Client: My target is a cysteine-rich CPCC domain-containing protein from Streptomyces: MRSAEDEDVCRVCGYTDGDLFFEDTWPTHIICPCCSWESGTQALGLEGTREYRGYWTGQGAPWFSPLARPKDWDLLAQLQNIPPHWR

The starting antibody Fv is: VH: QVQLVQSGAEVKKPGASVKVSCKGSGYTFTDRFMHWVRQAPGQRLEWIGEIIPLGNLAKYNQKFKGRVTLTVDISASTAYMELSSLRSEDTAVYYCARMQTSTDNGVYFDIWGQGTLVTVSS VL: DVVMTQSPLSLPVTPGEPASISCRSSQSSPSKRINNRLNWYLQKPGQSPQLLIYGVSNRFSGVPDRFSGSGSGTDFTLKISRVEAEDVGVYYCMQSIKTLFTFGQGTKVEIK

A model of the two together, with the target as the first chain:
């Protein structure tokens, strides 16, 4: 069951595929296949999230799991998925 | 090299509390969640809960609602599980286990403590 | 809750012969990408559990290649191609589909 506290968008990079990173405020422990951010470990707050995003983009925004990369992937379009609070 | 070392066996009376410790070494303690699992004699393994070391934030199996508290002392690289209002049914071996995850395979427990026997008898 | 059901619960084996343990979950993973949420543990006599297989089929470091896992959906299997005396103990499957992680009843493997 989905709740208002569920998050299906990666806070760092805006990746989404329908899987939850947080379920009812609790991390699901999954690793984002794009930026490698693991829900519930490092970068839990806004400052840490921005620091990790800076690190990831500084490396050229590489995909952690290249096979998950969409053929027409657009970094700027994906970043627009990030909820305003996490920007 | 990675180890989880637990405190020794305990004998308790019904209604008492027990606090089991689990010291991690060989890895950065705050990098991984710690889980607790128990096994009553002749029974299957049963998940108790998990704790996020950095925030001392925990999630519990509802079966233990209100009776279990998980904590960590980051400076000591040690996790604790406290179970209150003990009953004879709580007699079990209690294990700590370190969580691992992967992008495609979800959660698994790669390192386990040696176990702590808690015996509850009148 | 996700209920895990193992069979058989007791498995006497002759050394050198194969063994097979079945595990069934009451639910499958809802994720298209993370659909391998089944693990196997061995608890040797007097020891804590140890990880054998994670993500259905991945052998953990140091686990002999006579151990293999397979399955999908709700039906999973652990196989031992040639049982050795050191393989005795209780085998448990575990689901990580939902945070309330649950284990099967265990399958006791012993030498007959």
């Amino acid at each position: 069951m989905r709740s208002a506290e569920d998050e299906d968008v990666c806070r760092v990079c805006g990746y989404t595929d329908g899987d939850l990173f947080f379920e009812d405020t609790w991390p699901t422990h999954i690793i984002c296949p794009c930026c490698s951010w693991e829900s519930g470990t490092q970068a839990l707050g806004l400052e840490g999230t921005r620091e990790y995003r800076g690190y990831w983009t500084g490396q050229g925004a590489p995909w952690f799991s290249p096979l998950a990369r969409p053929k027409d992937w657009d970094l700027l379009a994906q970043l627009q998925n990030i909820p305003p609070h996490w920007r | 090299q990675v180890q989880l070392v637990q405190s020794g066996a305990e004998v308790k009376k019904p209604g008492a509390s027990v606090k089991v410790s689990c010291k991690g070494s060989g890895y950065t303690f705050t990098d991984r969640f710690m889980h607790w699992v128990r096994q009553a004699p002749g029974q299957r393994l049963e998940w108790i809960g998990e704790i996020i070391p950095l925030g001392n934030l925990a999630k519990y199996n509802q079966k233990f609602k209100g009776r279990v508290t998980l904590t960590v002392d980051i400076s000591a690289s040690t996790a604790y599980m406290e179970l209150s209002s003990l009953r004879s049914e709580d007699t079990a071996v209690y294990y700590c286990a370190r969580m691992q995850t992967s992008t495609d395979n979800g959660v698994y427990f790669d390192i386990w403590g040696q176990g702590t026997l808690v015996t509850v008898s009148s | 809750d996700v209920v895990m059901t193992q069979s058989p619960l007791s498995l006497p084996v002759t050394p050198g012969e194969p063994a097979s343990i079945s595990c069934r979950s009451s639910q499958s993973s809802p994720s298209k990408r993370i659909n391998n949420r089944l693990n196997w543990y061995l608890q040797k006599p007097g020891q804590s559990p140890q990880l054998l297989i994670y993500g259905v089929s991945n052998r953990f470091s140091g686990v002999p290649d006579r151990f293999s896992g397979s399955g999908s959906g709700t039906d999973f299997t652990l196989k031992i191609s040639r049982v050795e005396a050191e393989d005795v103990g209780v085998y448990y499957c575990m689901q990580s589909i939902k945070t309330l992680f649950t284990f099967g009843q265990g399958t006791k493997v012993e030498i007959k």

How does it sit?

Consultant: All structures and binding effects here are computed, not measured. Numbering is sequential along each chain; binder residues carry VH or VL, and unprefixed residues are the target's.

VH E50 hydrogen-bonds to W26 and H29. VH I52, VH L57 and VH K59 surround W26, while VH F33, VH M99 and VH V107 lie against H29. Nearby, VL R33 forms salt bridges with D17 and D19, VL S31 hydrogen-bonds to D19, and VH R32 pairs with E38.

Client: In the first round, which direction does binding move with VH A58Q+T101K?

Consultant: Sharply downward, in the prediction. Originally VH A58 grazes W26, and VH T101 grazes H29, I31 and E38; the variant has no reliable pose. Longer side chains may crowd the interface, but neither substitution can be blamed alone.

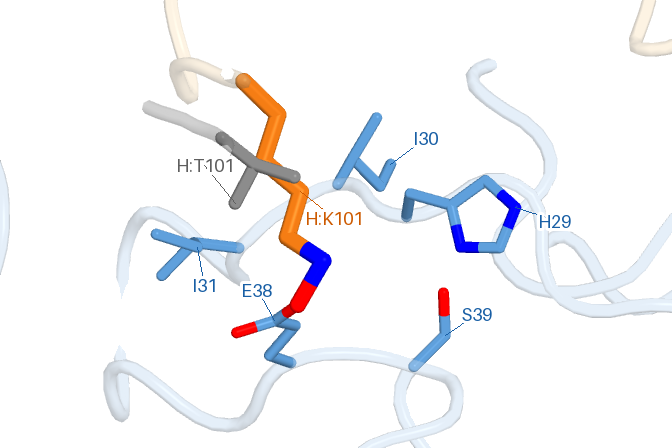
VH T101K near target H29, I31 and E38, with the old side chain gray, the new orange and target residues blue. These views use one predicted model apiece and draw its polar contacts as dashes; some don't hold up in repeat predictions, and the text doesn't count them.

Client: Does VH E50N+S102V undermine what the working design does well?

Consultant: Yes, predicted binding falls steeply, and no convincing placement remains. VH S102 only brushes I31, whereas VH E50 bonds to W26 and H29. The shorter, neutral asparagine may miss those partners, though this pair cannot establish that.

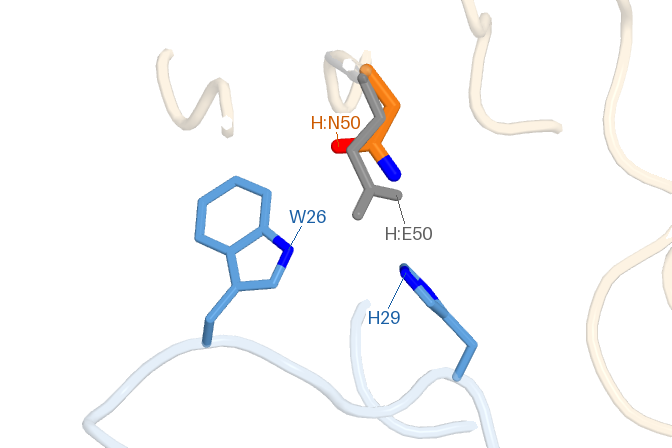
VH E50N overlaid on the earlier pose, beside target W26 and H29.

Client: True or false: VL S29N changes binding very little.

Consultant: True, as modelled. Neither side chain steadily touches the target. VH T103 loses contact with P33 at no apparent cost, and the working design stays.

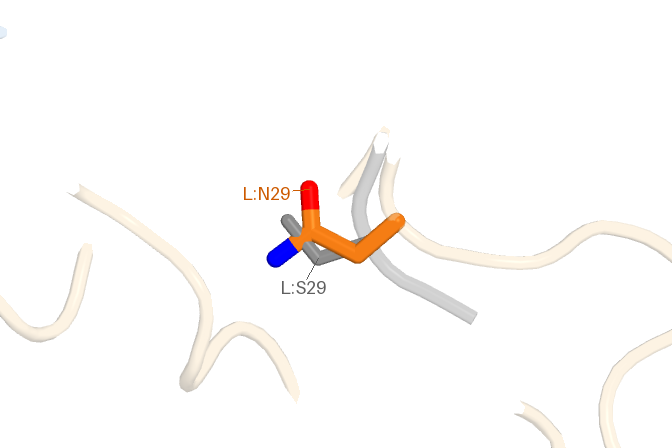
VL S29N, with no target residue close enough to draw.

Client: Tell me whether VH E50I gains or loses affinity.

Consultant: It loses much of its predicted affinity and has no dependable pose. Isoleucine cannot make glutamate's hydrogen bonds to W26 and H29, which may matter in these surroundings.

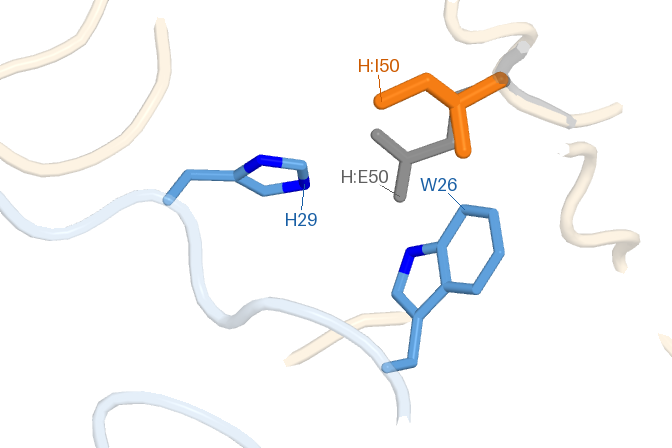
VH E50I overlaid on the earlier pose, beside target W26 and H29.

Client: Which way does binding move with VH E50M+L57I?

Consultant: Far downward, by prediction. Both original residues rest against W26, and the variant cannot be placed confidently. Losing glutamate's hydrogen bonds is again a plausible cause, though VH L57I may contribute.

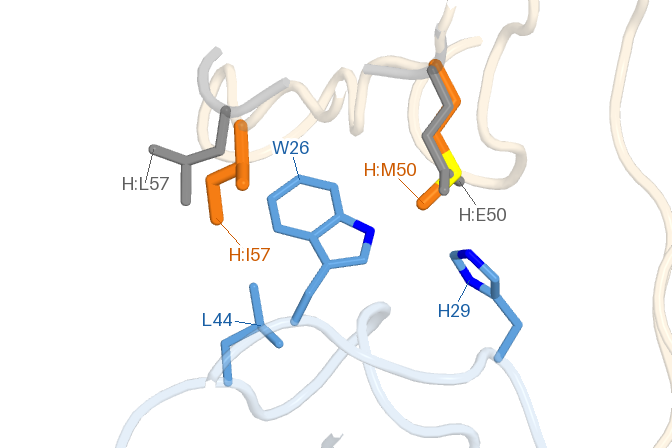
VH E50M+L57I overlaid on the earlier pose, near target W26, H29 and L44.

Client: Does VH I52D+M99L undermine the working design?

Consultant: No, predicted binding improves, and this becomes the working design. VH D52 gives up isoleucine's contact with W26, while VH L99 keeps methionine's with H29. Elsewhere, VH N105 and VL R37 gain hydrogen bonds to the backbones of I31 and T28 respectively, VH T103 trades P33 for F64, and VH E50 loses its bond to H29. The backbone bonds may explain the gain, which belongs to the pair.

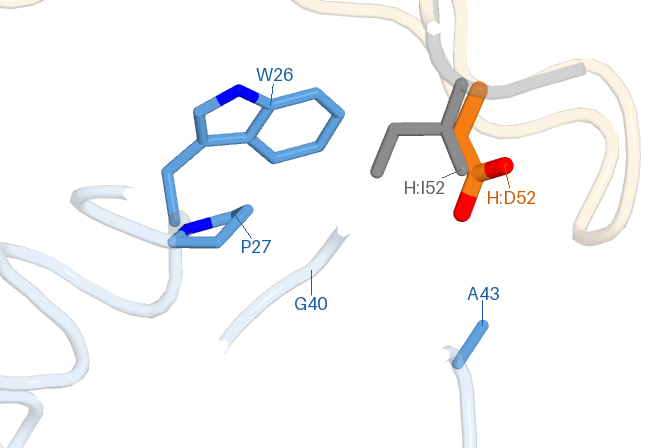
VH I52D near target W26, P27, G40 and A43.

Client: True or false: adding VH E50V changes binding very little.

Consultant: False; modelled binding improves, so it is carried forward. Valine loses the hydrogen bond to W26 but still lies against it. VL T99 joins in there and VH K59 gains a salt bridge with D24, although VH T103 leaves F64. Glutamate may be dispensable now that its H29 bond is gone, or valine may simply fit better than the earlier replacements.

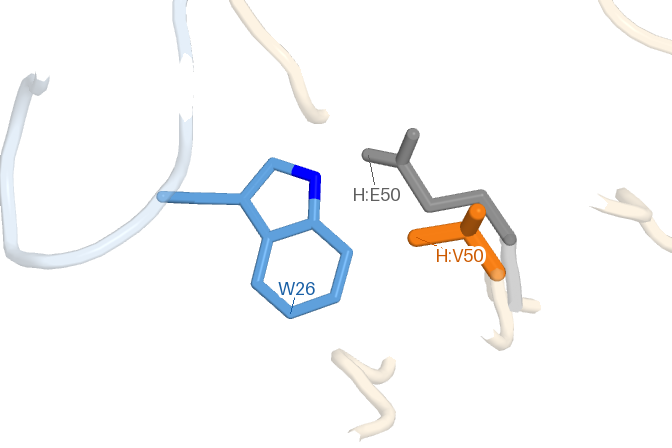
VH E50V beside target W26.

Client: Does VH N105W + VL S31H gain or lose affinity?

Consultant: It loses predicted affinity and is set aside. Tryptophan keeps the I31 backbone bond and adds contact with I30, I31 and F64. Histidine exchanges serine's D19 bond for contact with L20, while neighbouring VL backbone bonds to D19. VH V107 loses H29, but with so much gained, the contacts don't clearly explain the decline.

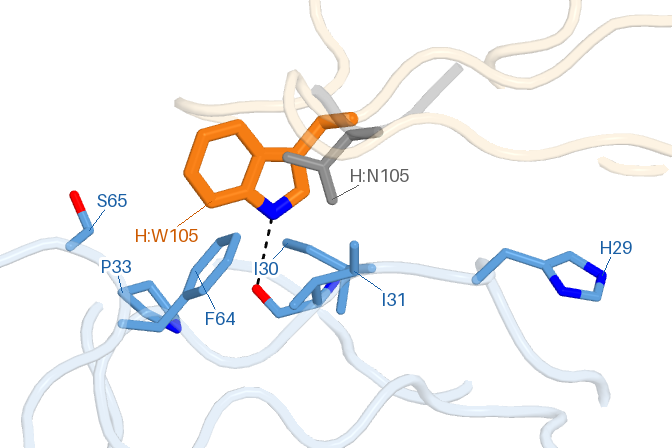
VH N105W near target I30, I31 and F64.

Client: Where does binding go with VL R37S?

Consultant: Steeply downward in the prediction, leaving no trustworthy pose. Arginine hydrogen-bonds to the T28 backbone, and serine is probably too short to reach.

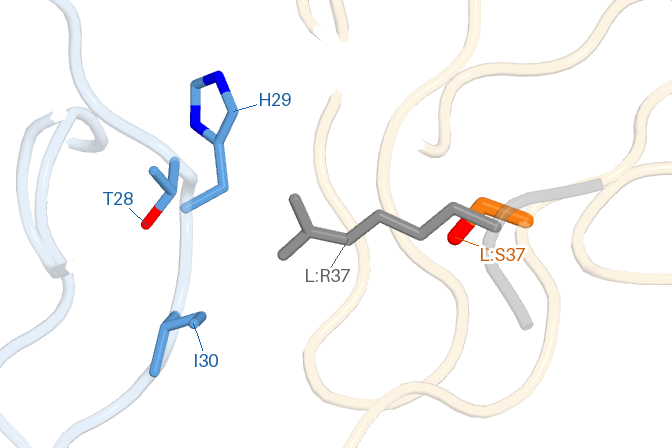
VL R37S near target T28, H29 and I30.

Client: Does VH L99A undermine the working design?

Consultant: Yes, computed binding suffers badly, and the pose becomes uncertain. Leucine, like methionine before it, supports H29; alanine likely leaves a gap beside that ring.

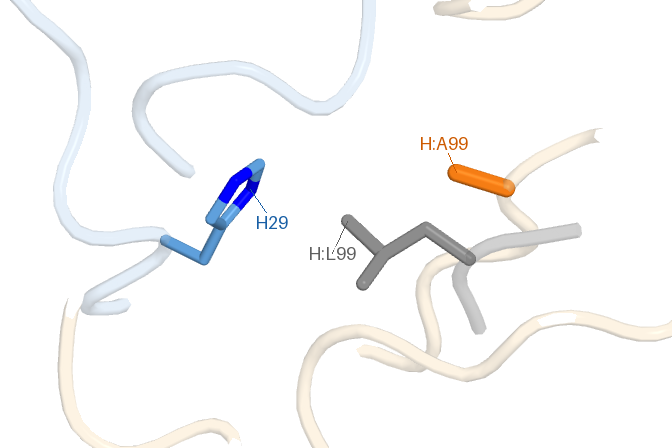
VH L99A beside target H29.

Client: True or false: VH N105Y makes little difference.

Consultant: False; predicted binding deteriorates greatly. Tyrosine loses asparagine's I31 backbone bond and finds no steady partner. The pose shifts, bringing new contacts with I31, F64 and S65 but breaking the links from VH K59 to D24 and from VL S31 and VL R33 to D19. Bulk alone seems an incomplete explanation, since tryptophan can keep the backbone bond.

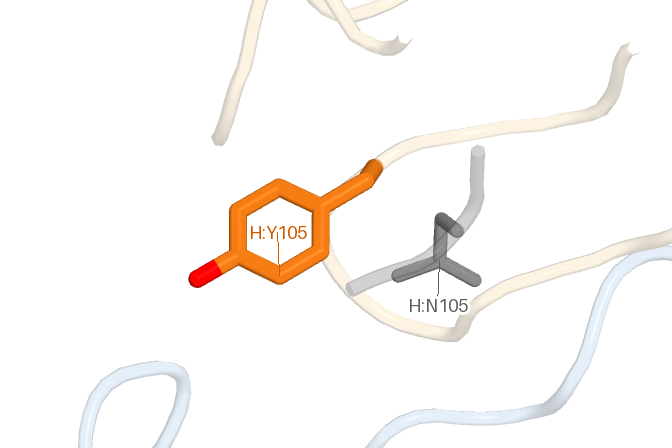
VH N105Y, with the old binder overlaid on the new pose and no target residue close enough to draw.

Client: Tell me whether VL I34R gains or loses affinity.

Consultant: It gains predicted affinity and joins the working design. Arginine keeps isoleucine's contact with I30, adds T28 and forms a salt bridge with E23. VH K59 also gains a bond to the D24 backbone. Arginine's long stem and positive tip seem suited to a nonpolar patch bordered by acid.

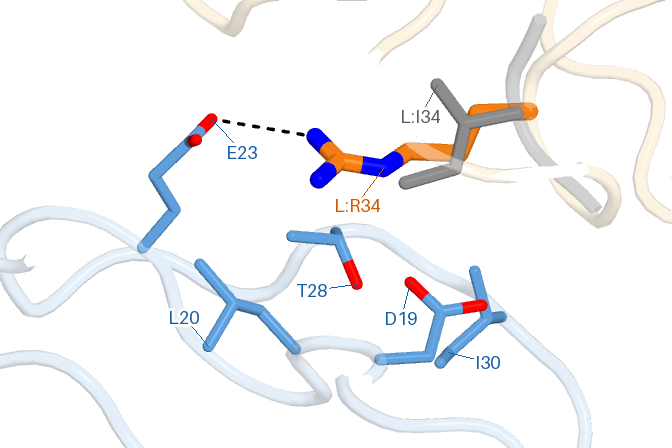
VL I34R near target E23, T28 and I30.

Client: Which direction does binding take with VL R37N?

Consultant: Far downward, as modelled, with no reliable placement. The arginine now bonds to the backbones of T28 and H29. Asparagine can donate hydrogen bonds too, but presumably lacks the reach.

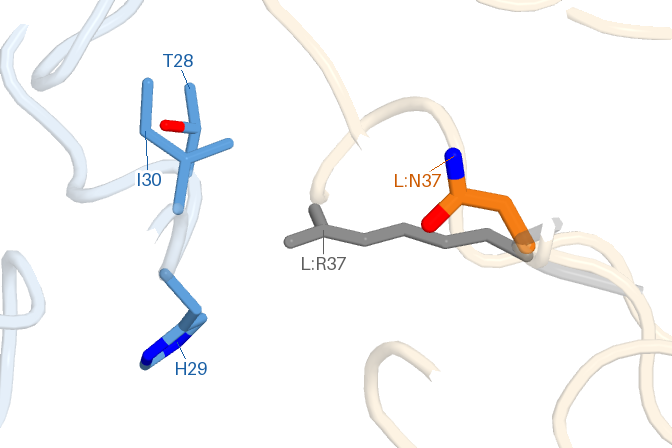
VL R37N overlaid on the earlier pose, near target T28, H29 and I30.

Client: Does VH T103S undermine the working design?

Consultant: No, it keeps pace in the prediction, though it isn't adopted. Both residues only skim I31 and F64, so threonine's methyl group seems unimportant.

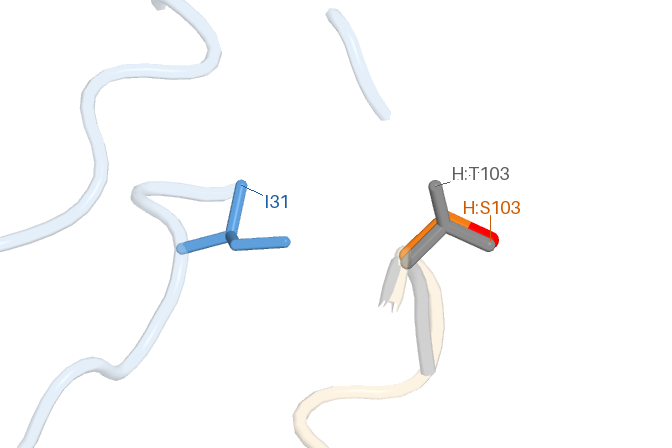
VH T103S beside target I31.

Client: True or false: VH A58G changes binding very little.

Consultant: True, by prediction, and alanine stays. Either residue merely brushes W26, so there is apparently little to lose.

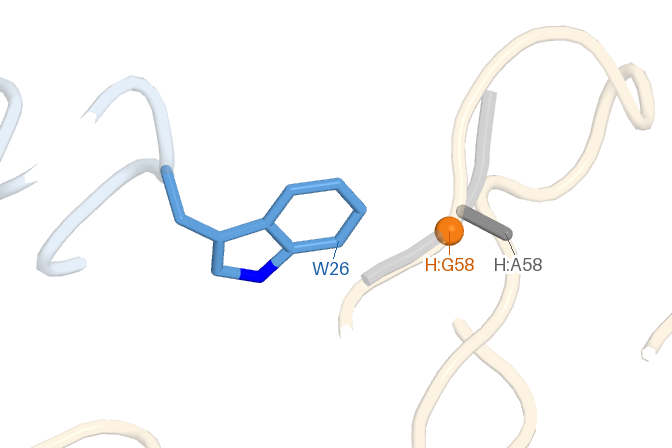
VH A58G beside target W26.

Client: Does VH L57E gain or lose affinity?

Consultant: Neither; expected affinity is about unchanged, and leucine stays. Glutamate also rests against W26, perhaps using its methylene groups in place of leucine's hydrocarbon.

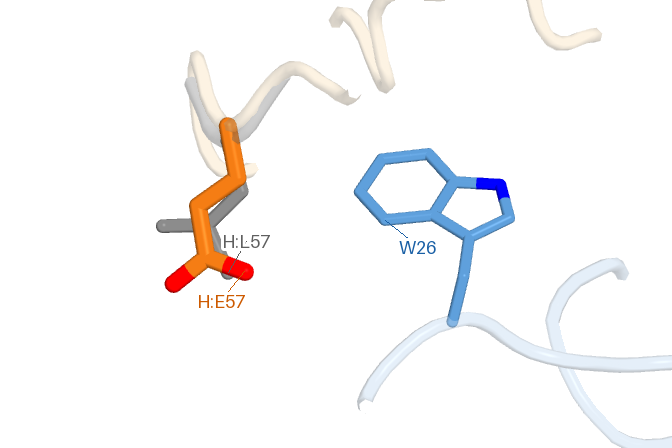
VH L57E beside target W26.

Client: Which way does binding move with VL R34N+R37K?

Consultant: Downward, as computed, so neither is kept. Asparagine loses E23, T28 and I30, while lysine pairs with D19 instead of bonding to the T28 and H29 backbones. The pose shifts: contacts appear at D17, G18 and I30, but VH K59 loses D24 and VH L99 loses H29. Charge alone may not replace VL R37, though the substitutions' effects cannot be separated.

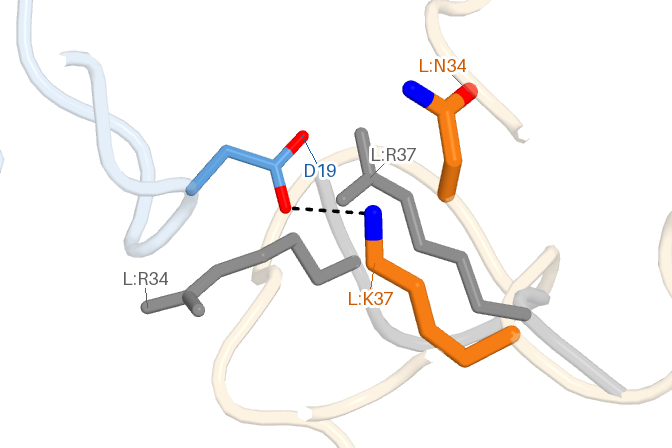
VL R34N+R37K near target D19, with the old binder overlaid on the new pose.

Client: Does VH L54S undermine the working design?

Consultant: No, predicted binding holds level, and the working design stands. Leucine lies against A43 whereas serine just grazes L44, suggesting that this contact contributes little.

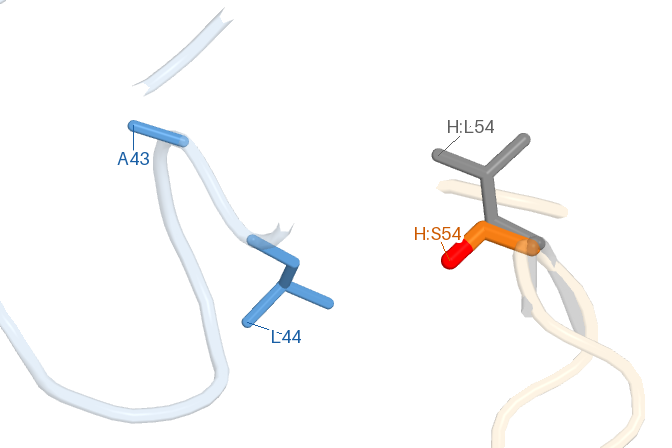
VH L54S near target A43 and L44.

Client: Which design comes out best overall?

Consultant: The one carrying VH E50V+I52D+M99L and VL I34R. Its predicted binding is far better than the start's, with moderate confidence in the modelled interface.

Its sequence is: VH: QVQLVQSGAEVKKPGASVKVSCKGSGYTFTDRFMHWVRQAPGQRLEWIGVIDPLGNLAKYNQKFKGRVTLTVDISASTAYMELSSLRSEDTAVYYCARLQTSTDNGVYFDIWGQGTLVTVSS VL: DVVMTQSPLSLPVTPGEPASISCRSSQSSPSKRRNNRLNWYLQKPGQSPQLLIYGVSNRFSGVPDRFSGSGSGTDFTLKISRVEAEDVGVYYCMQSIKTLFTFGQGTKVEIK

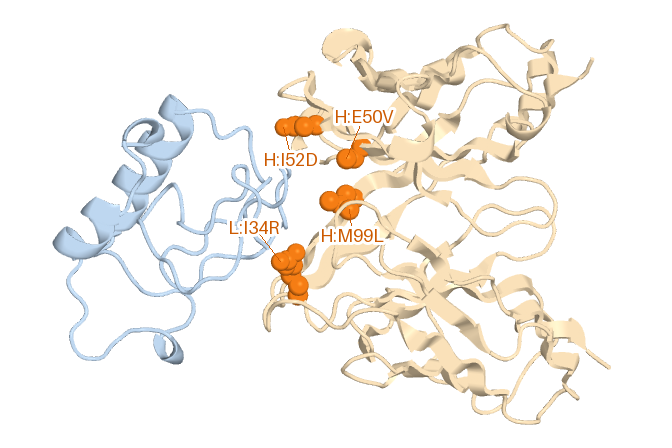
The whole final complex, target pale blue and binder pale orange, with side chains that differ from the start as orange spheres.

Client: So what does this target want from a binder?

Consultant: The predictions favor snug, largely nonpolar contact around its loop residues W26 and H29. VH F33 touches both, VH V50 and VL T99 meet W26, and VH L99 and VH V107 support H29. They also favor positive side chains facing its acids: VL R33 for D17 and D19, VL R34 and VL K98 for E23, and VH K59 for D24. The target's backbone offers further anchors, best served here by arginine at VL 37 and asparagine at VH 105.

VH 54, 57 and 103 and VL 29 tolerate the single substitutions tried, as does VH 58 with glycine. The predictions argue against shortening VL R37, shrinking VH 99 to alanine, or placing tyrosine, and possibly tryptophan, at VH 105. Avoid replacing VH E50 without considering its neighbours: the only favorable replacement is valine, made with VH I52D+M99L already present.